Substitutions in an antibody Fv directed at a Riemerella DUF4286 protein

The target is a DUF4286 domain-containing protein from Riemerella: MSILSLTFHCEQGSISEWKTYFNKSIISHYKKTQNLKHYIASEVETERLQEGINFNFLLVFGTAEDRTNFITNELPNITMEVEKIFGDRVLVFATLLNPTSFNL

The starting Fv, numbered sequentially along each chain, is: VH: QVQLVQSGAEVKKPGASVKVSCKASGYTFTSYLINWVRQATGQGLEWMGWMVPSSGYAGYAQKFQGRVTMTRNTSISTAYMELSSLRSEDTAVYYCARYSNSSSSYWDTGLGVWGQGTTVTVSS VL: QSVLTQPPSVSAAPGQKVTISCSGSSSYLDFGPVYWYQQLPGTAPKLLIYSDDKRPSGIPDRFSGSKSGTSATLGITGLQTGDEADYYCGTPDLRNSSGQVFGGGTKLTVL

Predicted structure:
């Protein structure tokens, strides 16, 4: 099991527009990714963040190869589309996670 | 003229903390991520973390989690890196650096603007 | 330990061509763009190449970059004594929240 964690850091003034785009364009499209086992989409609690908000998309793959294929073939498309619409108002950060324990 | 100017050299004892400043000029400070990179004498470059100046959101290299804090004061266009619990292995030149691009595709462009570096020496 | 592997040193005579390699583990150079930095003695690093093969304004065309699979190459033609420096490859580091990772560096000596 190999996880890609995508964090979208959204400026305060773009939160409403981003919520719509995140759900209707990012989640709706990429939840159908081939070889994706599970996903979790979340709004991150922002107690330590004075302005803006984070949204998270966890993508769970069966193998590291399937995760690598997504990063190589799909992640650039995500960052390019986010750039086109939001510019620097939304930043994308990616983290590779390898579960040490899970119950799914 | 796009420029990052860092604070002067520091000499510290083990166990102390150091706070290095990085003053930006010639561009919109809040539009570009600031990175911190260090280099021990005769060694390679080591990435420490990034910070988003508009919000103060920061991400740190796992090695420095719990010891590093990256902050800013937007009213004076200045970024800060504070490293605590210093040890002799922390002796290095510390650089601030800005991505070349201000957009969500920033990772395509690398670190195009660098500060002059701040030497931190940790000795007993 | 660097996850991007570079030769520790290379050398060539003035006017010659040299190449500097950068090899990643299977996950890094397949993911993202490769950058190259020049560090002249006693100075901060300077961006030479971004997005594998693109030069920032002011970088002469005798510096070139390429990437194939998990390997990247910096090429320098018409070597000058002023090119004597340390050279680092870099790429986004997804193990550290889209941070940066650097190669170990290559010292270029112009003899």
């Amino acid at each position: 099991m190999s996880i890609l964690s995508l964090t979208f850091h959204c400026e305060q003034g773009s939160i409403s527009e981003w919520k719509t785009y995140f759900n209707k364009s990012i989640i709706s499209h990429y939840k159908k990714t081939q070889n994706l086992k599970h996903y979790i989409a979340s709004e991150v609690e922002t107690e330590r963040l004075q302005e803006g908000i984070n949204f998270n998309f966890l993508l769970v793959f069966g193998t590291a190869e399937d995760r690598t294929n997504f990063i190589t073939n799909e992640l650039p498309n995500i960052t390019m589309e986010v750039e086109k619409i939001f510019g620097d108002r939304v930043l994308v950060f990616a983290t590779l996670l390898n579960p040490t324990s899970f119950n799914l | 003229q796009v420029q990052l100017v860092q604070s002067g050299a520091e000499v510290k004892k083990p166990g102390a903390s150091v706070k290095v400043s990085c003053k930006a000029s010639g561009y919109t400070f809040t539009s570009y991520l600031i990175n911190w990179v260090r280099q021990a004498t005769g060694q390679g470059l080591e990435w420490m973390g990034w910070m988003v100046p508009s919000s103060g959101y920061a991400g740190y290299a796992q090695k420095f989690q719990g010891r590093v804090t990256m902050t800013r004061n937007t009213s004076i266009s200045t970024a800060y890196m504070e490293l605590s619990s210093l040890r002799s292995e922390d002796t290095a030149v510390y650089y601030c650096a800005r991505y070349s691009n201000s957009s969500s595709s920033y990772w395509d462009t690398g670190l195009g603007v660098w500060g002059q570096g701040t030497t931190v020496t940790v000795s007993s | 330990q660097s996850v991007l592997t570079q030769p520790p040193s290379v050398s060539a005579a003035p006017g010659q061509k040299v190449t500097i390699s950068c090899s990643g583990s299977s996950s890094y150079l397949d993911f993202g763009p490769v950058y190259w930095y020049q560090q002249l003695p006693g100075t901060a690093p300077k961006l030479l190449i971004y997005s594998d093969d693109k030069r920032p304004s002011g970088i002469p065309d005798r510096f070139s970059g390429s990437k194939s699979g998990t390997s990247a190459t910096l090429g320098i033609t018409g070597l000058q004594t002023g090119d004597e420096a340390d050279y680092y490859c870099g790429t986004p580091d997804l193990r550290n929240s889209s941070g940066q990772v650097f190669g170990g560096g290559t010292k270029l000596t112009v003899l």

Binding has not been measured, and every structure and outcome described here is a computed prediction.

The first round makes heavy-chain Ser55Leu, replacing a CDR-H2 serine that hydrogen-bonds to target His9. The variant is expected to be a much weaker binder than the starting design, which remains the template, the best design so far. No reliable pose emerges, but leucine cannot form the hydrogen bond and may be too bulky for the site.

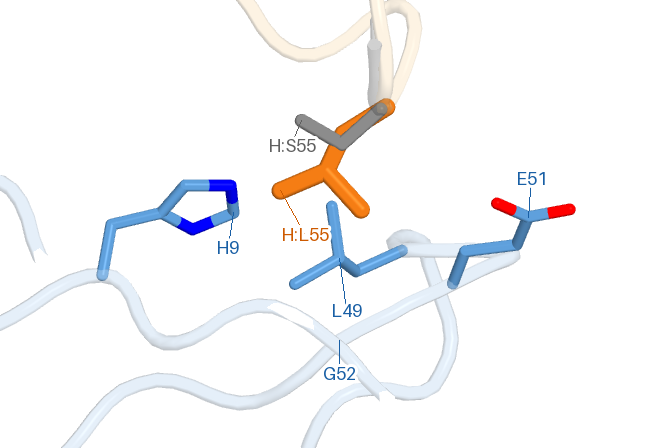
Heavy-chain Ser55Leu is overlaid on the template's pose near target His9, Leu49, Glu51 and Gly52, with the old side chain gray, the new one orange and target residues blue. In every panel, a dashed line is a polar contact in that particular model; a bond that most other predictions lack is treated as absent in the text.

In round two, heavy-chain Ser31Arg alters a CDR-H1 residue that only grazes target Asp88. A stronger binder is expected, and this variant becomes the template. The arginine forms salt bridges with target Glu11 and Asp88, suggesting that its length and positive charge suit an acidic patch that serine scarcely reaches. Elsewhere, heavy-chain Arg72 gains a hydrogen bond to target Gln50 and light-chain Arg95 meets target Leu96, while light-chain Ser97 loses its bond to target Thr95.

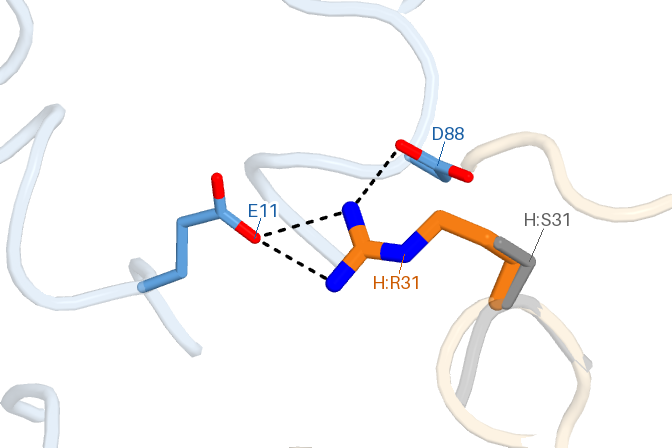
Heavy-chain Ser31Arg is shown with target Glu11 and Asp88.

Round three introduces light-chain Asp30Arg in CDR-L1, where the aspartate lightly brushes target Thr72. This design is expected to be a weaker binder than the template and is set aside. The arginine makes only marginal contact with target Thr68, so the contacts do not explain the decline.

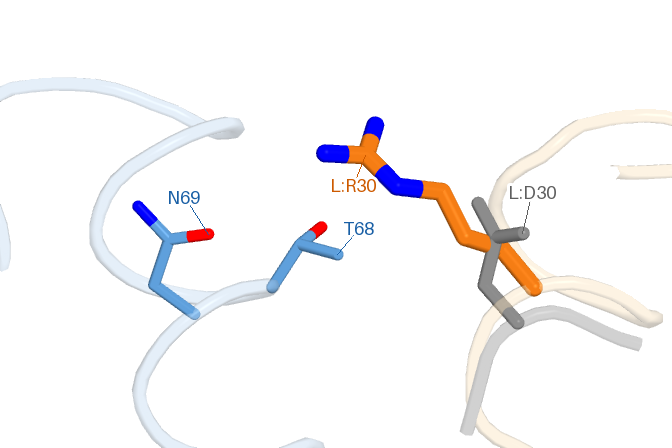
Light-chain Asp30Arg appears beside target Thr68 and Asn69.

Heavy-chain Leu33Tyr/Tyr57Gln follows in round four. In the template, Leu33 rests against target Phe93, and Tyr57 lies across target His9, Leu49, Asn54 and Phe93. The pair is expected to give a much weaker binder, and the complex cannot be modelled with confidence. Crowding at position 33 or loss of the ring at position 57 could disrupt packing around target Phe93, but their effects cannot be separated here.

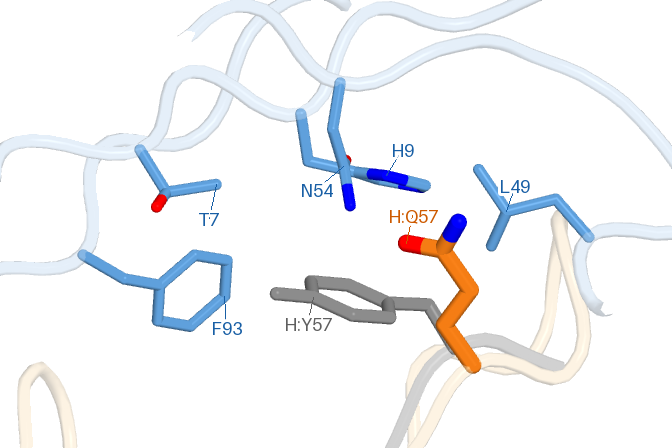
Heavy-chain Tyr57Gln is overlaid on the template's pose among target Thr7, His9, Leu49, Asn54 and Phe93.

Round five combines heavy-chain Ser104Ala with light-chain Phe31Ile. The serine, in CDR-H3, touches target Glu83 and hydrogen-bonds to the target backbone at Thr79 and Glu83, while the phenylalanine contacts target Ile71. The result is expected to be a much stronger binder, and both substitutions enter the template. Heavy-chain Ala104 stays against target Glu83 without the hydrogen bonds, and light-chain Ile31 now spans target Thr68, Ile71 and Thr72. The branched side chain may fit this helical surface better than a flat ring, although neither substitution can be credited alone. The gain comes despite heavy-chain Arg31 and Arg72 losing target Glu11 and Gln50, respectively, and light-chain Leu94 leaving target Ile71.

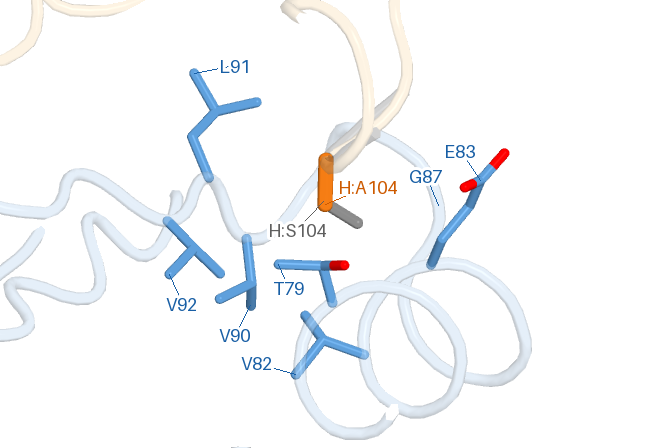
Heavy-chain Ser104Ala is drawn with target Thr79, Val82, Glu83, Gly87, Val90, Leu91 and Val92.

Round six makes heavy-chain Tyr57Trp, enlarging the ring that covers target His9, Leu49, Asn54 and Phe93. Predicted binding is about the same, so the template keeps tyrosine. Tryptophan preserves these contacts and adds target Thr7, which suggests that either large aromatic can cover the patch. Heavy-chain Arg31 regains target Glu11 and heavy-chain Ala104 forms a backbone hydrogen bond with target Val92, but light-chain Ile31 loses target Thr72.

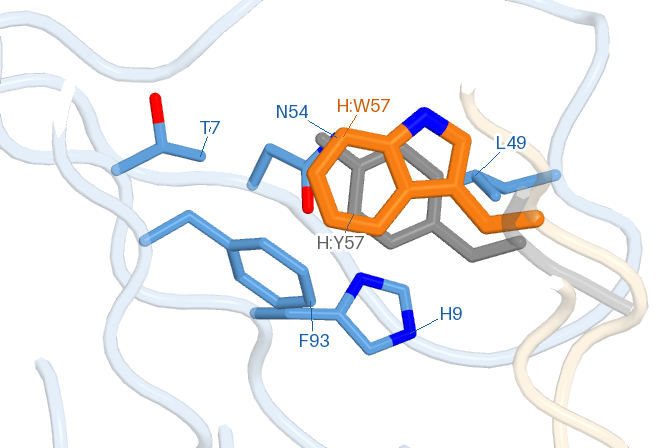
Heavy-chain Tyr57Trp is shown among target Thr7, His9, Leu49, Asn54 and Phe93.

In round seven, heavy-chain Tyr106Gln replaces a CDR-H3 ring that leans on target Phe93. The variant is expected to be a comparable binder, and the template is unchanged. Glutamine only skims target Leu91, and heavy-chain Ser103 loses its hydrogen bond to target Glu83. However, the backbone of heavy-chain Ala104 bonds to target Glu83 and Val92, and heavy-chain Arg31 again pairs with target Glu11. Either the ring contributes little or these gains offset its removal.

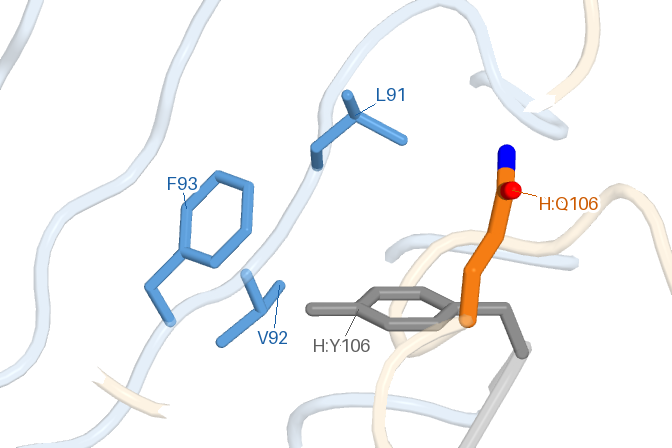
Heavy-chain Tyr106Gln appears with target Leu91, Val92 and Phe93.

Round eight pairs heavy-chain Arg31Ser with light-chain Ile31Phe, restoring two starting residues. The arginine holds a salt bridge to target Asp88, and the isoleucine touches target Thr68, Ile71 and Thr72. A much weaker binder is expected, and no dependable pose is found. Since the variant differs from the start only by heavy-chain Ser104Ala, that substitution appears insufficient by itself. The salt bridge, the helix packing or both probably matter.

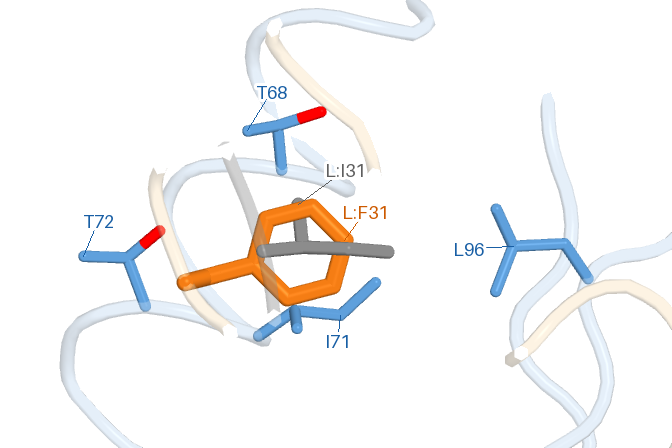
Light-chain Ile31Phe is drawn beside target Thr68, Ile71, Thr72 and Leu96.

Heavy-chain Tyr57Asn, in round nine, puts a small amide in place of the ring lying on target His9, Leu49, Asn54 and Phe93. This variant is expected to be a far weaker binder. Asparagine retains only target Leu49, which, together with the tolerance of tryptophan, implies that the position needs a broad packing surface.

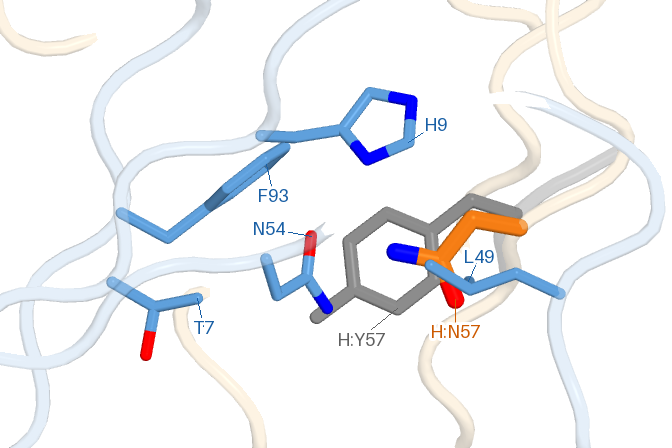
Heavy-chain Tyr57Asn is shown with target Thr7, His9, Leu49, Asn54 and Phe93.

Round ten makes heavy-chain Tyr57His/Ser103His, changing the same tyrosine along with a serine that touches and hydrogen-bonds to target Glu83. The expectation is a weaker binder. Heavy-chain His57 keeps target His9 and Leu49 and hydrogen-bonds to Asn54, but no longer reaches Phe93. Heavy-chain His103 preserves the serine's contacts, and neighbouring Ser102 gains a bond to target Asp88. The smaller ring at position 57 is a plausible cause, although added bulk at 103 may also contribute.

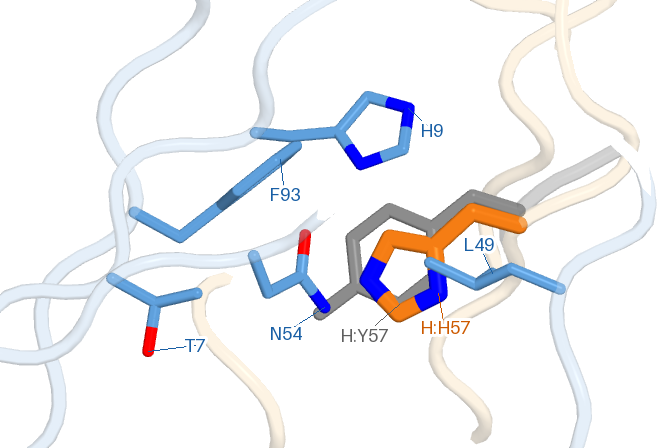
Heavy-chain Tyr57His appears among target Thr7, His9, Leu49, Asn54 and Phe93.

In round eleven, light-chain Ile31Gln changes the residue seated against target Thr68, Ile71 and Thr72. The design is expected to be a much weaker binder. Glutamine contacts only target Ile71, probably because a flexible, polar side chain matches this helix less well than compact, hydrophobic isoleucine.

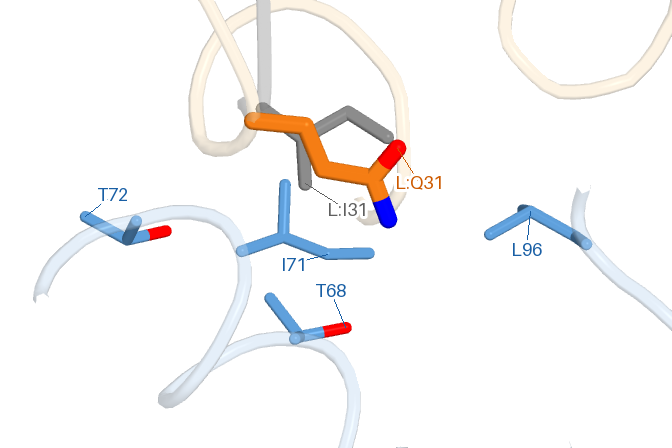
Light-chain Ile31Gln is shown beside target Thr68, Ile71, Thr72 and Leu96.

Round twelve joins heavy-chain Ser105Lys to light-chain Arg95Glu. The serine hydrogen-bonds to target Glu83, and the arginine, in CDR-L3, rests on target Leu96. Together the substitutions are expected to yield a weaker binder. The glutamate still contacts target Leu96, whereas the lysine merely grazes target Thr79, and heavy-chain positions 103 and 105 both lose their bonds to target Glu83. That loss may outweigh new contacts from heavy-chain Ser55 and Ser102 to target Glu51 and Asp88, respectively, though the light-chain charge reversal could also be responsible.

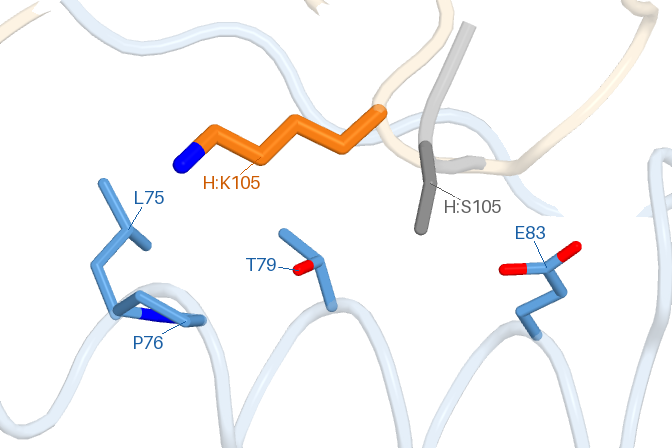
Heavy-chain Ser105Lys is drawn with target Leu75, Pro76, Thr79 and Glu83.

Round thirteen introduces heavy-chain Trp50Val in CDR-H2, where the indole lies against target Phe93. A far weaker binder is expected. Valine hardly reaches that ring and likely leaves a gap in the hydrophobic packing. Light-chain Arg95 also loses target Leu96, while heavy-chain Arg72 regains its bond to target Gln50.

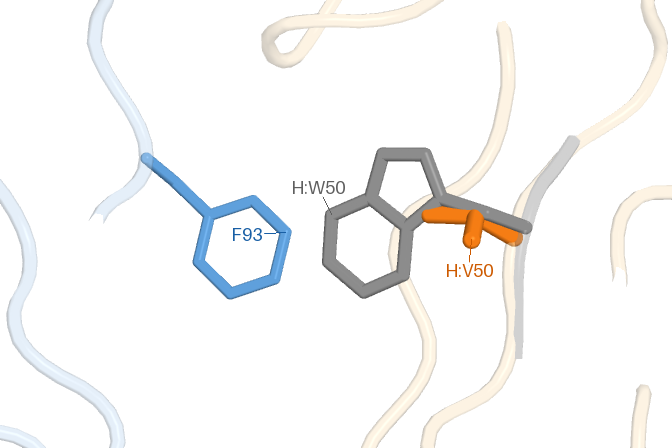
Heavy-chain Trp50Val appears next to target Phe93.

In round fourteen, heavy-chain Trp50Tyr exchanges the same partner of target Phe93 for another aromatic. It is expected to be a weaker binder than the template, though the drop is smaller than with valine. Tyrosine keeps the contact, and heavy-chain Arg31, Ser102 and Trp107 gain interactions with target Glu11, Asp88 and Thr79, respectively. The contacts alone do not account for the decline, but a single ring may only partly replace the indole's surface.

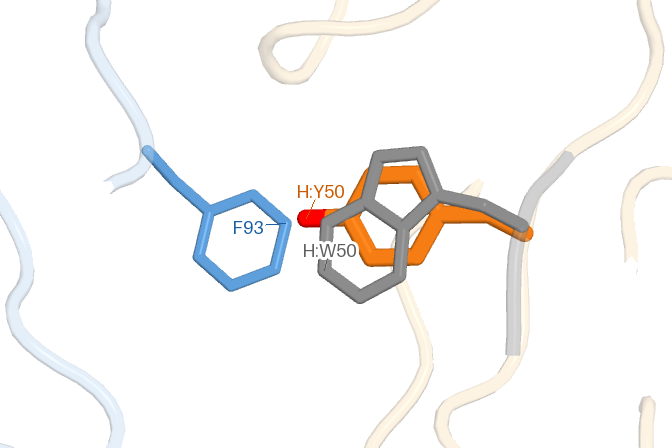
Heavy-chain Trp50Tyr is shown with target Phe93.

Round fifteen makes heavy-chain Ala104Asp, at a residue that sits against target Glu83. The variant is expected to be a much weaker binder and is not retained. The aspartate has little contact with target Glu83, and the pose shifts, separating heavy-chain Val52 from target His9 and light-chain Ile31 and Arg95 from target Thr72 and Leu96. Repulsion between the carboxylates, perhaps with crowding, is the likely reason.

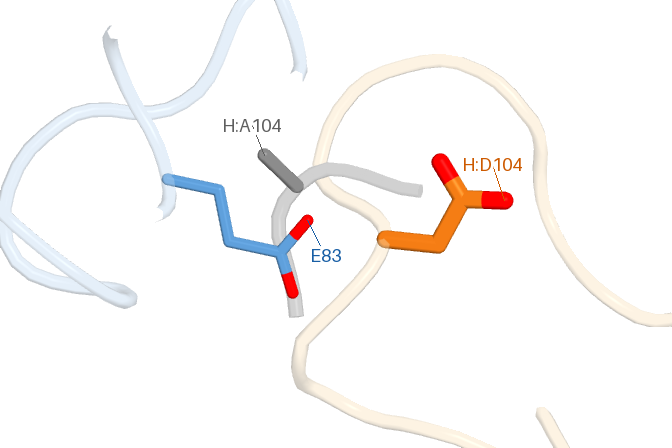
Heavy-chain Ala104Asp is drawn beside target Glu83, with the template laid onto the variant's pose.

The best design overall is the template from round five, carrying heavy-chain Ser31Arg/Ser104Ala and light-chain Phe31Ile. Its interface is confidently modelled, and it is expected to be a much stronger binder than the starting Fv. Its sequence is: VH: QVQLVQSGAEVKKPGASVKVSCKASGYTFTRYLINWVRQATGQGLEWMGWMVPSSGYAGYAQKFQGRVTMTRNTSISTAYMELSSLRSEDTAVYYCARYSNSSASYWDTGLGVWGQGTTVTVSS VL: QSVLTQPPSVSAAPGQKVTISCSGSSSYLDIGPVYWYQQLPGTAPKLLIYSDDKRPSGIPDRFSGSKSGTSATLGITGLQTGDEADYYCGTPDLRNSSGQVFGGGTKLTVL

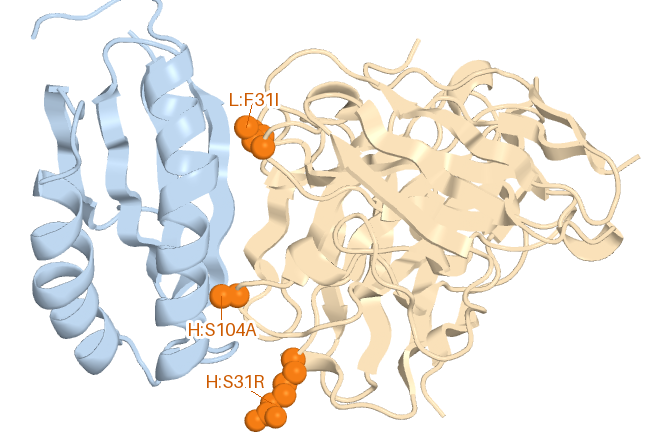
The whole final complex is shown with the target pale blue, the binder pale orange and the side chains that differ from the start as orange spheres.

Against this target, the predictions favor large aromatics over the strand surface around target Phe93 and His9: tryptophan at heavy-chain 50 and tyrosine or tryptophan at heavy-chain 57, with a small hydrogen-bonding serine at heavy-chain 55. The ring at heavy-chain 106 appears replaceable. The acidic sites are best met by arginine at heavy-chain 31, facing target Asp88, and by small, uncharged residues at heavy-chain 103 to 105, facing target Glu83. Isoleucine at light-chain 31 suits the helix around target Ile71, while light-chain Leu94 and Ser98, which no round varies, hydrogen-bond to the target backbone. The predictions disfavor smaller side chains at heavy-chain 50 or 57, leucine at heavy-chain 55, an acid at heavy-chain 104, arginine at light-chain 30 and polar glutamine at light-chain 31.